# A nanobody against a Shewanella acetyltransferase

How does a binder grip a surface where charged side chains, hydrophobic patches and exposed backbone lie side by side? Burying a polar group costs it contact with water, so the binder must supply partners while still fitting closely. This site on a GCN5-like N-acetyltransferase from Shewanella poses that problem. All structures and binding outcomes here are computed predictions, not measurements.

Target sequence: MQLVTPTTEHLKQMMTWFNTQHEVFQWAGPHFRYPYDVATFTEDLALQRLASFALVSDKYELLGFGQYYPRLEKCHLGRIVVNPSWRGKGISKTLVELLNACGLKQLCLQQSSLFVLKDNQAAINSYLKLGFVESTYPESIPIDHCLYMIRAAK

Starting nanobody: DVQLVESGGGLVQAGGSLRLSCAASGFRISRSTMYWGRQAPGKGREWVSGIVVYVGDTAYASSVKGRFTISRDNAKNTLYLQMNNLKPEDTALYYCARMKDNGPGPTTEGSLHWGQGTQVTVSS

Predicted complex (target, then binder):
Amino acid sequence: MQLVTPTTEHLKQMMTWFNTQHEVFQWAGPHFRYPYDVATFTEDLALQRLASFALVSDKYELLGFGQYYPRLEKCHLGRIVVNPSWRGKGISKTLVELLNACGLKQLCLQQSSLFVLKDNQAAINSYLKLGFVESTYPESIPIDHCLYMIRAAK
Amino acid sequence: DVQLVESGGGLVQAGGSLRLSCAASGFRISRSTMYWGRQAPGKGREWVSGIVVYVGDTAYASSVKGRFTISRDNAKNTLYLQMNNLKPEDTALYYCARMKDNGPGPTTEGSLHWGQGTQVTVSS
Repeated sequence: MQLVTPTTEHLKQMMTWFNTQHEVFQWAGPHFRYPYDVATFTEDLALQRLASFALVSDKYELLGFGQYYPRLEKCHLGRIVVNPSWRGKGISKTLVELLNACGLKQLCLQQSSLFVLKDNQAAINSYLKLGFVESTYPESIPIDHCLYMIRAAK
Repeated sequence: DVQLVESGGGLVQAGGSLRLSCAASGFRISRSTMYWGRQAPGKGREWVSGIVVYVGDTAYASSVKGRFTISRDNAKNTLYLQMNNLKPEDTALYYCARMKDNGPGPTTEGSLHWGQGTQVTVSS
């Protein structure tokens, strides 16, 4: 498995992974439009502003996607999603670890962070298993009803 | 603790050039989205140029594209704006700004930490 620059074909596949506004909101937050077309989906990913990667298999099958950017001197992860056809195979662990390794190195930082909705217990449990812990955010969290979680580099 | 100090403004004839500097302290510009904005007399503040330093992408307002160049020196923690072919309508107080939140949300006035500005006056 490796991270690659997302292609237009990757984005078109990802557009099929979400069926409701709530699913898109959980994945991408309040600034991502749904319903979408190729143009609005591409624009809202902000690929030129947010470091963005597709996770592919050795056969270049699309397995997942994620982004990072610096927030409060941490590598902040966002928009993490696994291809629904590949779920239940531990792919999210690999995706998060590769994004963290890439982002901590690129940004010269020692910690990673993320937001997760309080009602998304499956995602919270996954991040706990990956070594993220709940932490206090110094201001109001920009997205309502979220936890802020942090992990130190190892 | 975050400070942005602009310099390099002054009086210049139309067609001339200036280079503005913004010395940053309290944070690393290398991990930041940085902007230049300006405010002409009697008008609101307008966006001029931006750079996502850790990605290297730059953007410009249509009124300055091709004439102005945003750049930085990460070692000096300093942002620059090279302004060429200046026009009287470029007369303004020029500010640098740091994005407080590098996330995917839209940029608003309250999402920026602004410097105090440096005056640029372009005579006919």

Numbering is sequential along each chain, not by an antibody scheme. Each round mutates the current lead, initially the starting nanobody.

## The loops around target P70

Round 1. Binder Y54 touches target P70 and L107, while binder N102 meets target Y69 and P70 and hydrogen-bonds to the P70 backbone. Does the Y54N+N102Y variant bind more tightly than the current lead?

Prediction: No; binding is weaker. No reliable pose emerges, so contacts cannot explain the loss.

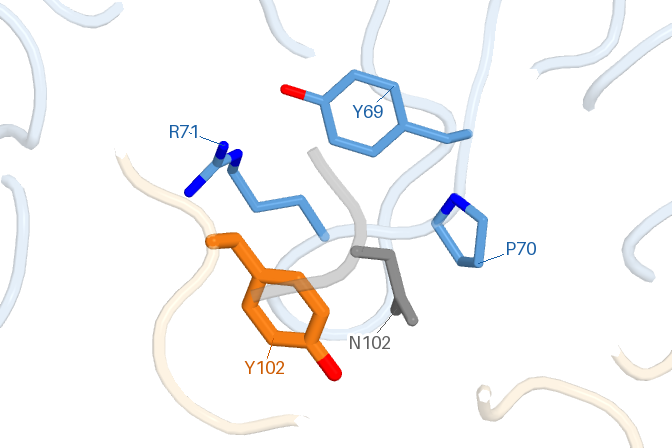
N102Y, overlaid on the earlier pose near target Y69, P70 and R71, with the old side chain gray, the new orange and target residues blue. These views use one predicted model apiece and draw its polar contacts as dashes; the discussion ignores those that don't recur across predictions.

Round 2. Binder R31 touches target P70 and L109, forms a salt bridge with E73 and hydrogen-bonds to the L107 and C108 backbone. Binder Y54 lies against target P70 and L107. Does R31T+Y54T weaken binding?

Prediction: Yes, it does. The pose is uncertain, but two small threonines may cover this patch poorly.

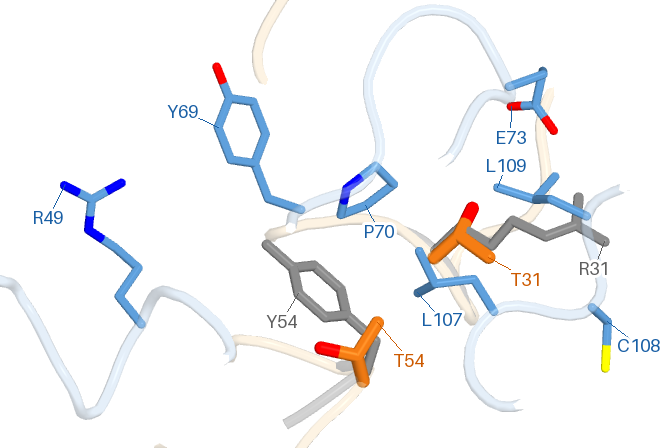
R31T+Y54T, overlaid on the earlier pose near target P70, E73 and L107.

Round 3. Binder N102 bonds to the target P70 backbone, and the backbone of binder G103 bonds to target R49. How does N102D+G103P look for binding?

Prediction: Poor; binding deteriorates, with no dependable pose. Aspartate lacks asparagine's side-chain donor and proline restricts the backbone, either of which could hurt.

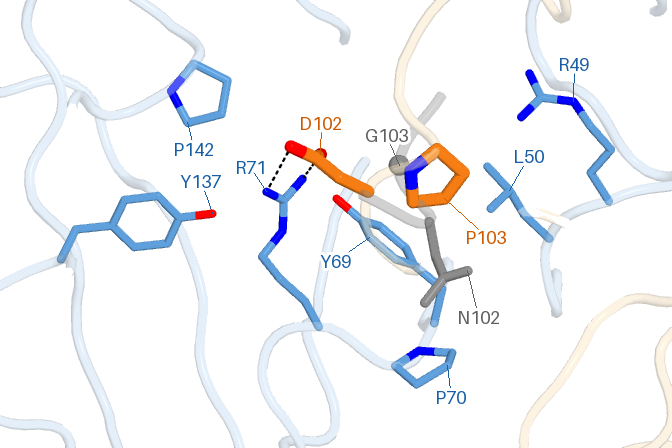
N102D+G103P beside target R49, Y69 and P70.

## CDR2 beside target Q48

Round 4. Binder D57 only grazes target Q48. How would D57R change the interaction with the target?

Prediction: It would strengthen it greatly. R57 rests against target Q48, while binder Y54 gains contact with target Y69 and binder V55 with target L50. Aspartate may have been poorly suited to this loop's backbone carbonyls. D57R is carried forward.

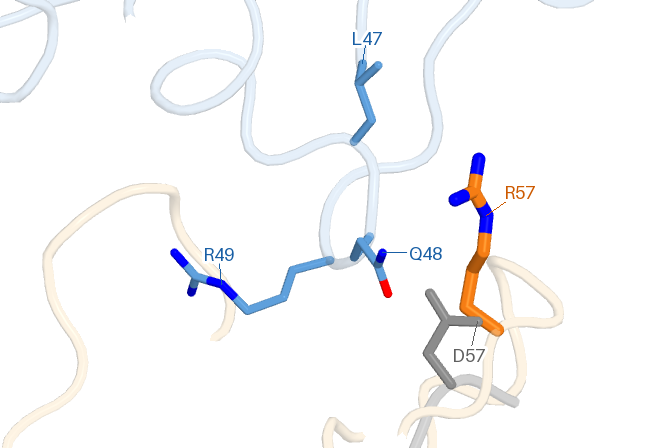
D57R beside target L47, Q48 and R49.

## CDR3 along the target strand

Round 5. Binder D101 forms a salt bridge with target R71, and binder N102 touches target Y69 and P70. Does D101G+N102S render the binder less effective?

Prediction: Yes, far less effective. The variant cannot be placed reliably. Losing the charge pair and shortening the neighboring side chain may both contribute.

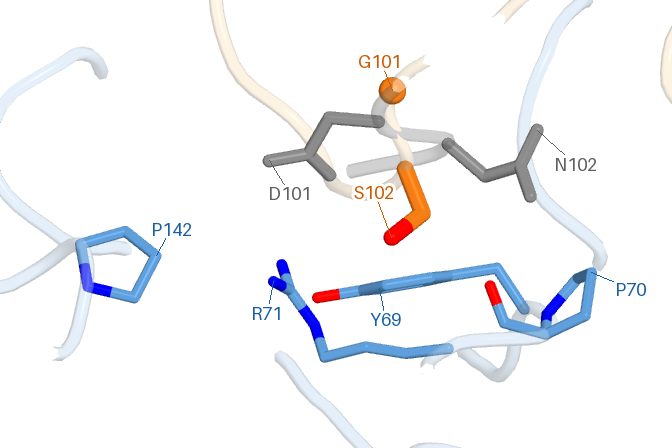
D101G+N102S beside target Y69, P70 and R71.

Round 6. Binder N102 and G103 hydrogen-bond to target P70 and R49, respectively. Does the N102L+G103E variant bind more tightly than the current lead?

Prediction: No; binding is much weaker. L102 only brushes target Y69, although E103 pairs with target R71 and touches P142. Binder Y54 loses a hydrogen bond to the target R49 backbone. The new salt bridge apparently cannot offset the disruption.

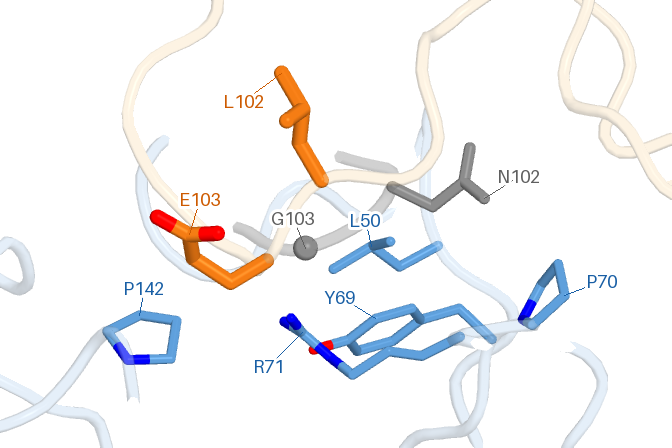
N102L+G103E beside target Y69, R71 and P142.

Round 7. Binder N102 offers both a bond to the target P70 backbone and contact with Y69 and P70. Does N102P weaken binding?

Prediction: Yes, severely. Proline still touches both residues but cannot donate a hydrogen bond, and binder Y54 loses its bond to target R49. This suggests that contact alone is insufficient, though proline may also distort the loop.

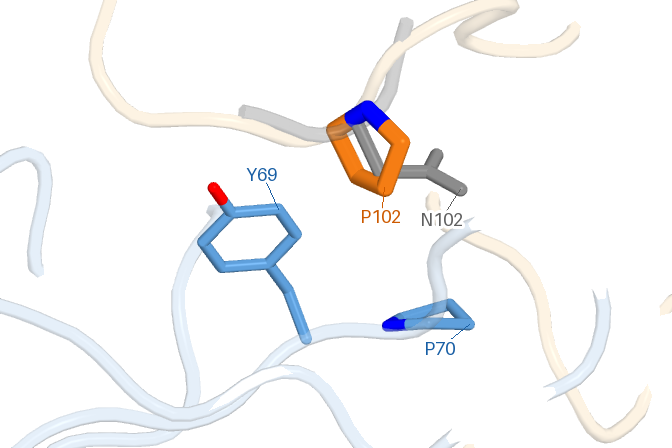
N102P beside target Y69 and P70.

## Around target R49

Round 8. Binder V52 sits against target R49. How does V52Y look for binding?

Prediction: Very poor; binding deteriorates sharply. Y52 reaches target Q48 and R49, but binder Y54 loses its bond to target R49 and its contacts with Y69 and P70. The larger ring probably displaces its neighbor.

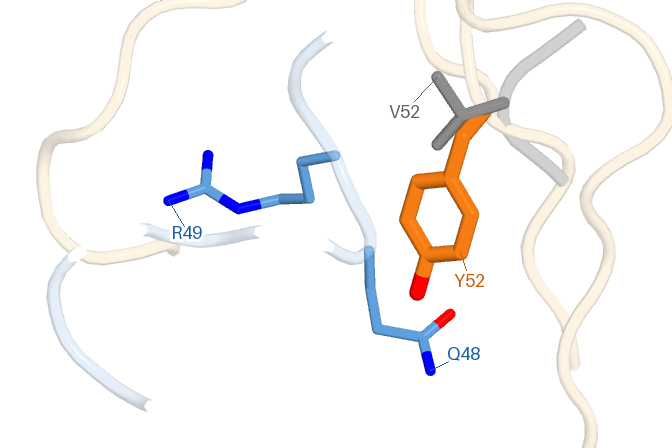
V52Y beside target Q48 and R49.

Round 9. Binder M99 also leans on target R49. How would M99Q change the interaction?

Prediction: It would weaken it. Q99 makes no consistent target contact, and binder V55 leaves target L50. A nonpolar side chain may better suit the hydrocarbon stem of the target arginine.

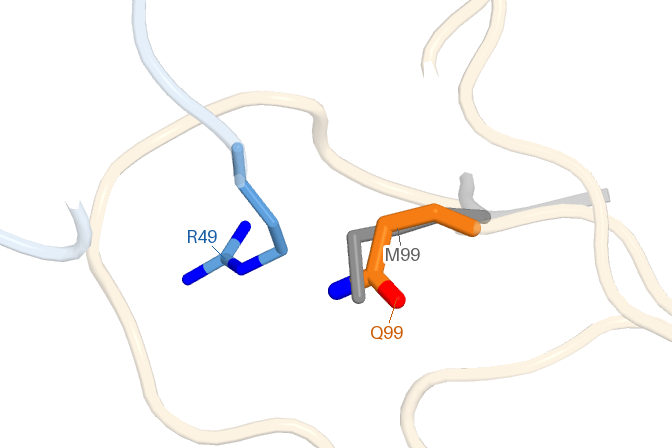
M99Q beside target R49.

Round 10. Binder V52 meets target R49 through its side chain, and binder G103 does so through its backbone. Does V52W+G103W render the binder less effective?

Prediction: Yes, much less effective. No trustworthy pose results. Crowding is plausible, but neither tryptophan can be singled out.

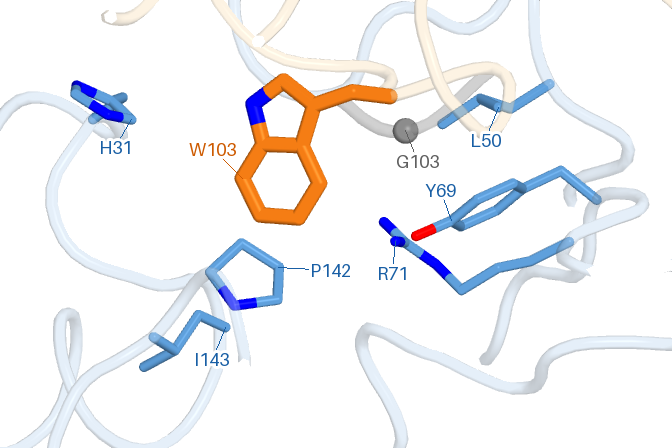
G103W beside target H31, Y69, R71 and P142.

Round 11. Binder V55 touches target L50 and A51, and binder M99 touches target R49. Does the V55L+M99L variant bind more tightly than the current lead?

Prediction: Yes, it binds more tightly. L55 contacts target A51, while L99 and binder T33 meet target R49. Binder R57 gains bonds to the target L47 and Q48 backbone, though binder P104 loses its bond to target R49. The leucines may improve the nonpolar fit, but their contributions cannot be separated. Both are carried forward.

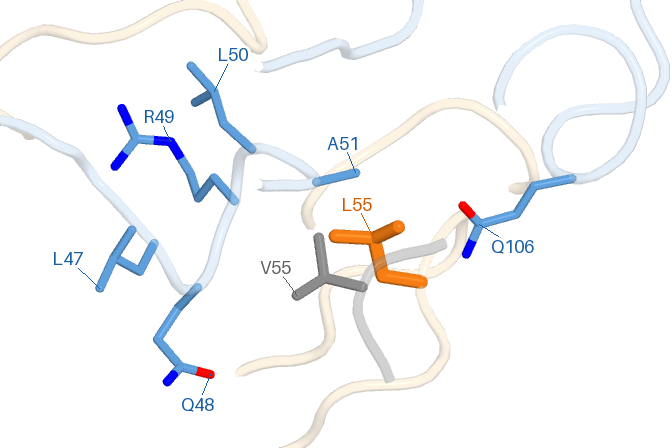
V55L beside target R49, L50 and A51.

Round 12. Binder T107 makes only glancing contact with target R49. Does T107W weaken binding?

Prediction: Yes, it does. Tryptophan's contact is just as marginal, and the backbone of binder G105 loses its bond to target R49. The added bulk may shift CDR3.

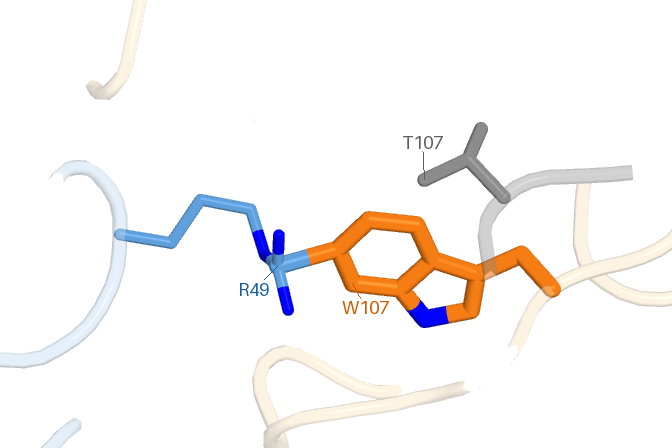
T107W beside target R49.

## The CDR1 and CDR2 surface

Round 13. Binder Y54 bonds to the target R49 backbone and touches P70 and L107. How does Y54W look for binding?

Prediction: Unremarkable, with binding about unchanged. W54 loses that bond but contacts target Y69, P70 and L107, and its backbone bonds to target Q106. These changes seem to balance. The current lead keeps Y54.

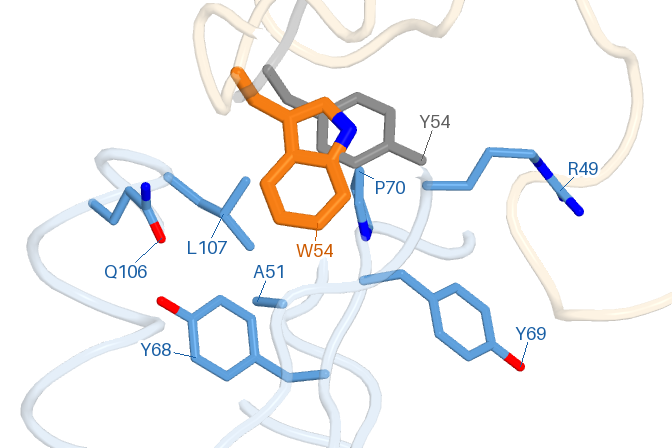
Y54W beside target Y69, P70, Q106 and L107.

Round 14. Binder R57 lies along target Q48 and bonds to the L47 and Q48 backbone. How would R57N change the interaction?

Prediction: It likely wouldn't change it. N57 keeps the bond to the target Q48 backbone, suggesting that a hydrogen-bond donor suffices without positive charge. The current lead retains R57.

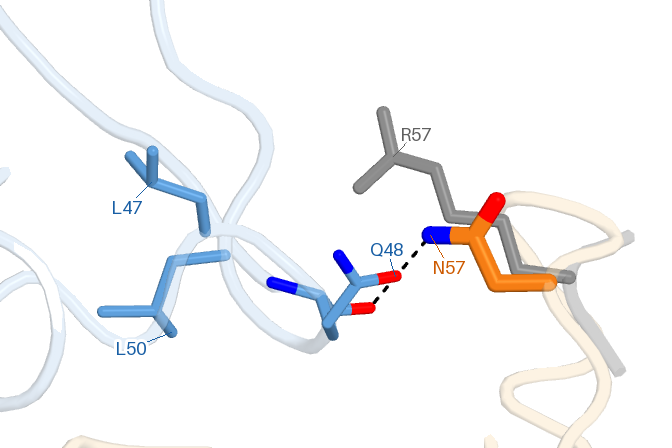
R57N beside target L47, Q48 and L50.

Round 15. Binder R31 pairs with target E73, bonds to the L107 and C108 backbone and touches P70 and L109. Does R31L render the binder less effective?

Prediction: No, more effective. L31 nestles against target P70, E73 and L109, while binder R28 takes over the salt bridge. Leucine probably suits this partly hydrophobic patch, especially with another arginine available to partner the acid. R31L is carried forward.

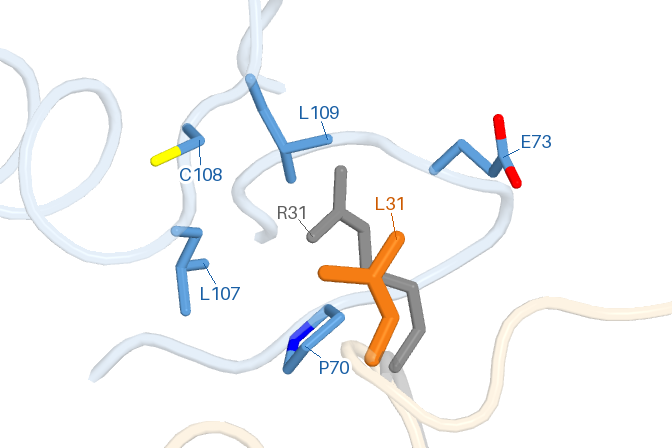
R31L beside target P70, E73 and L109.

Round 16. Binder V52 still rests against target R49. Does the V52A variant bind more tightly than the current lead?

Prediction: No; binding is weaker. A52 keeps that contact, but binder Y54 moves from target R49 and P70 to A51 and F53. Since tyrosine at position 52 also disturbs Y54, valine's size may help hold that ring in place.

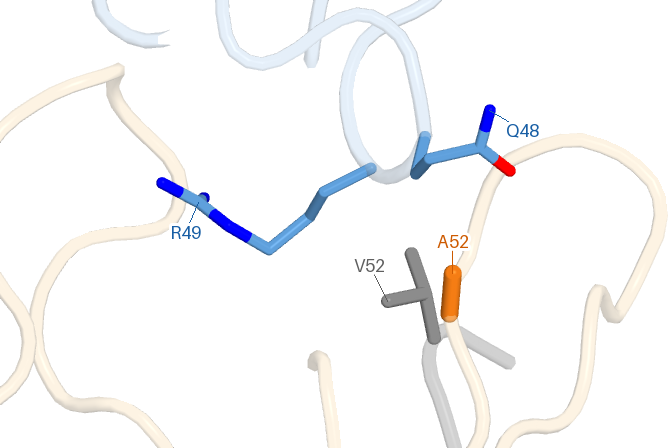
V52A beside target Q48 and R49.

## The whole interface

The best design in the series carries R31L+V55L+D57R+M99L. It is predicted to bind far better than the start, with a confidently modelled interface.

Its sequence: DVQLVESGGGLVQAGGSLRLSCAASGFRISLSTMYWGRQAPGKGREWVSGIVVYLGRTAYASSVKGRFTISRDNAKNTLYLQMNNLKPEDTALYYCARLKDNGPGPTTEGSLHWGQGTQVTVSS

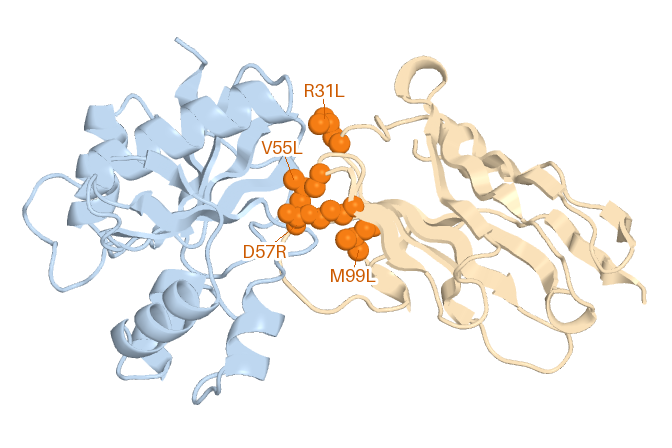
The final complex, with the target pale blue, the binder pale orange and side chains that differ from the start as orange spheres.

## What this target wants

The predictions favor surrounding target R49 with medium-sized nonpolar side chains (binder V52, L55 and L99) and backbone hydrogen bonds (binder G103 and G105). Near target P70, they favor leucine at binder position 31 and an aromatic ring at 54, with binder R28 pairing with target E73. Binder position 57 suits a donor for the target backbone, with arginine and asparagine faring alike.

In CDR3, they favor keeping binder D101 opposite target R71, binder N102 bonded to the target P70 backbone, and glycine at 103, although only N102 is mutated on its own. They disfavor tyrosine or alanine at binder position 52, aspartate at 57, glutamine at 99, proline at 102 and tryptophan at 107. Judge each substitution by its neighbors too, since several variants with weaker predicted binding keep local contact while losing a hydrogen bond elsewhere.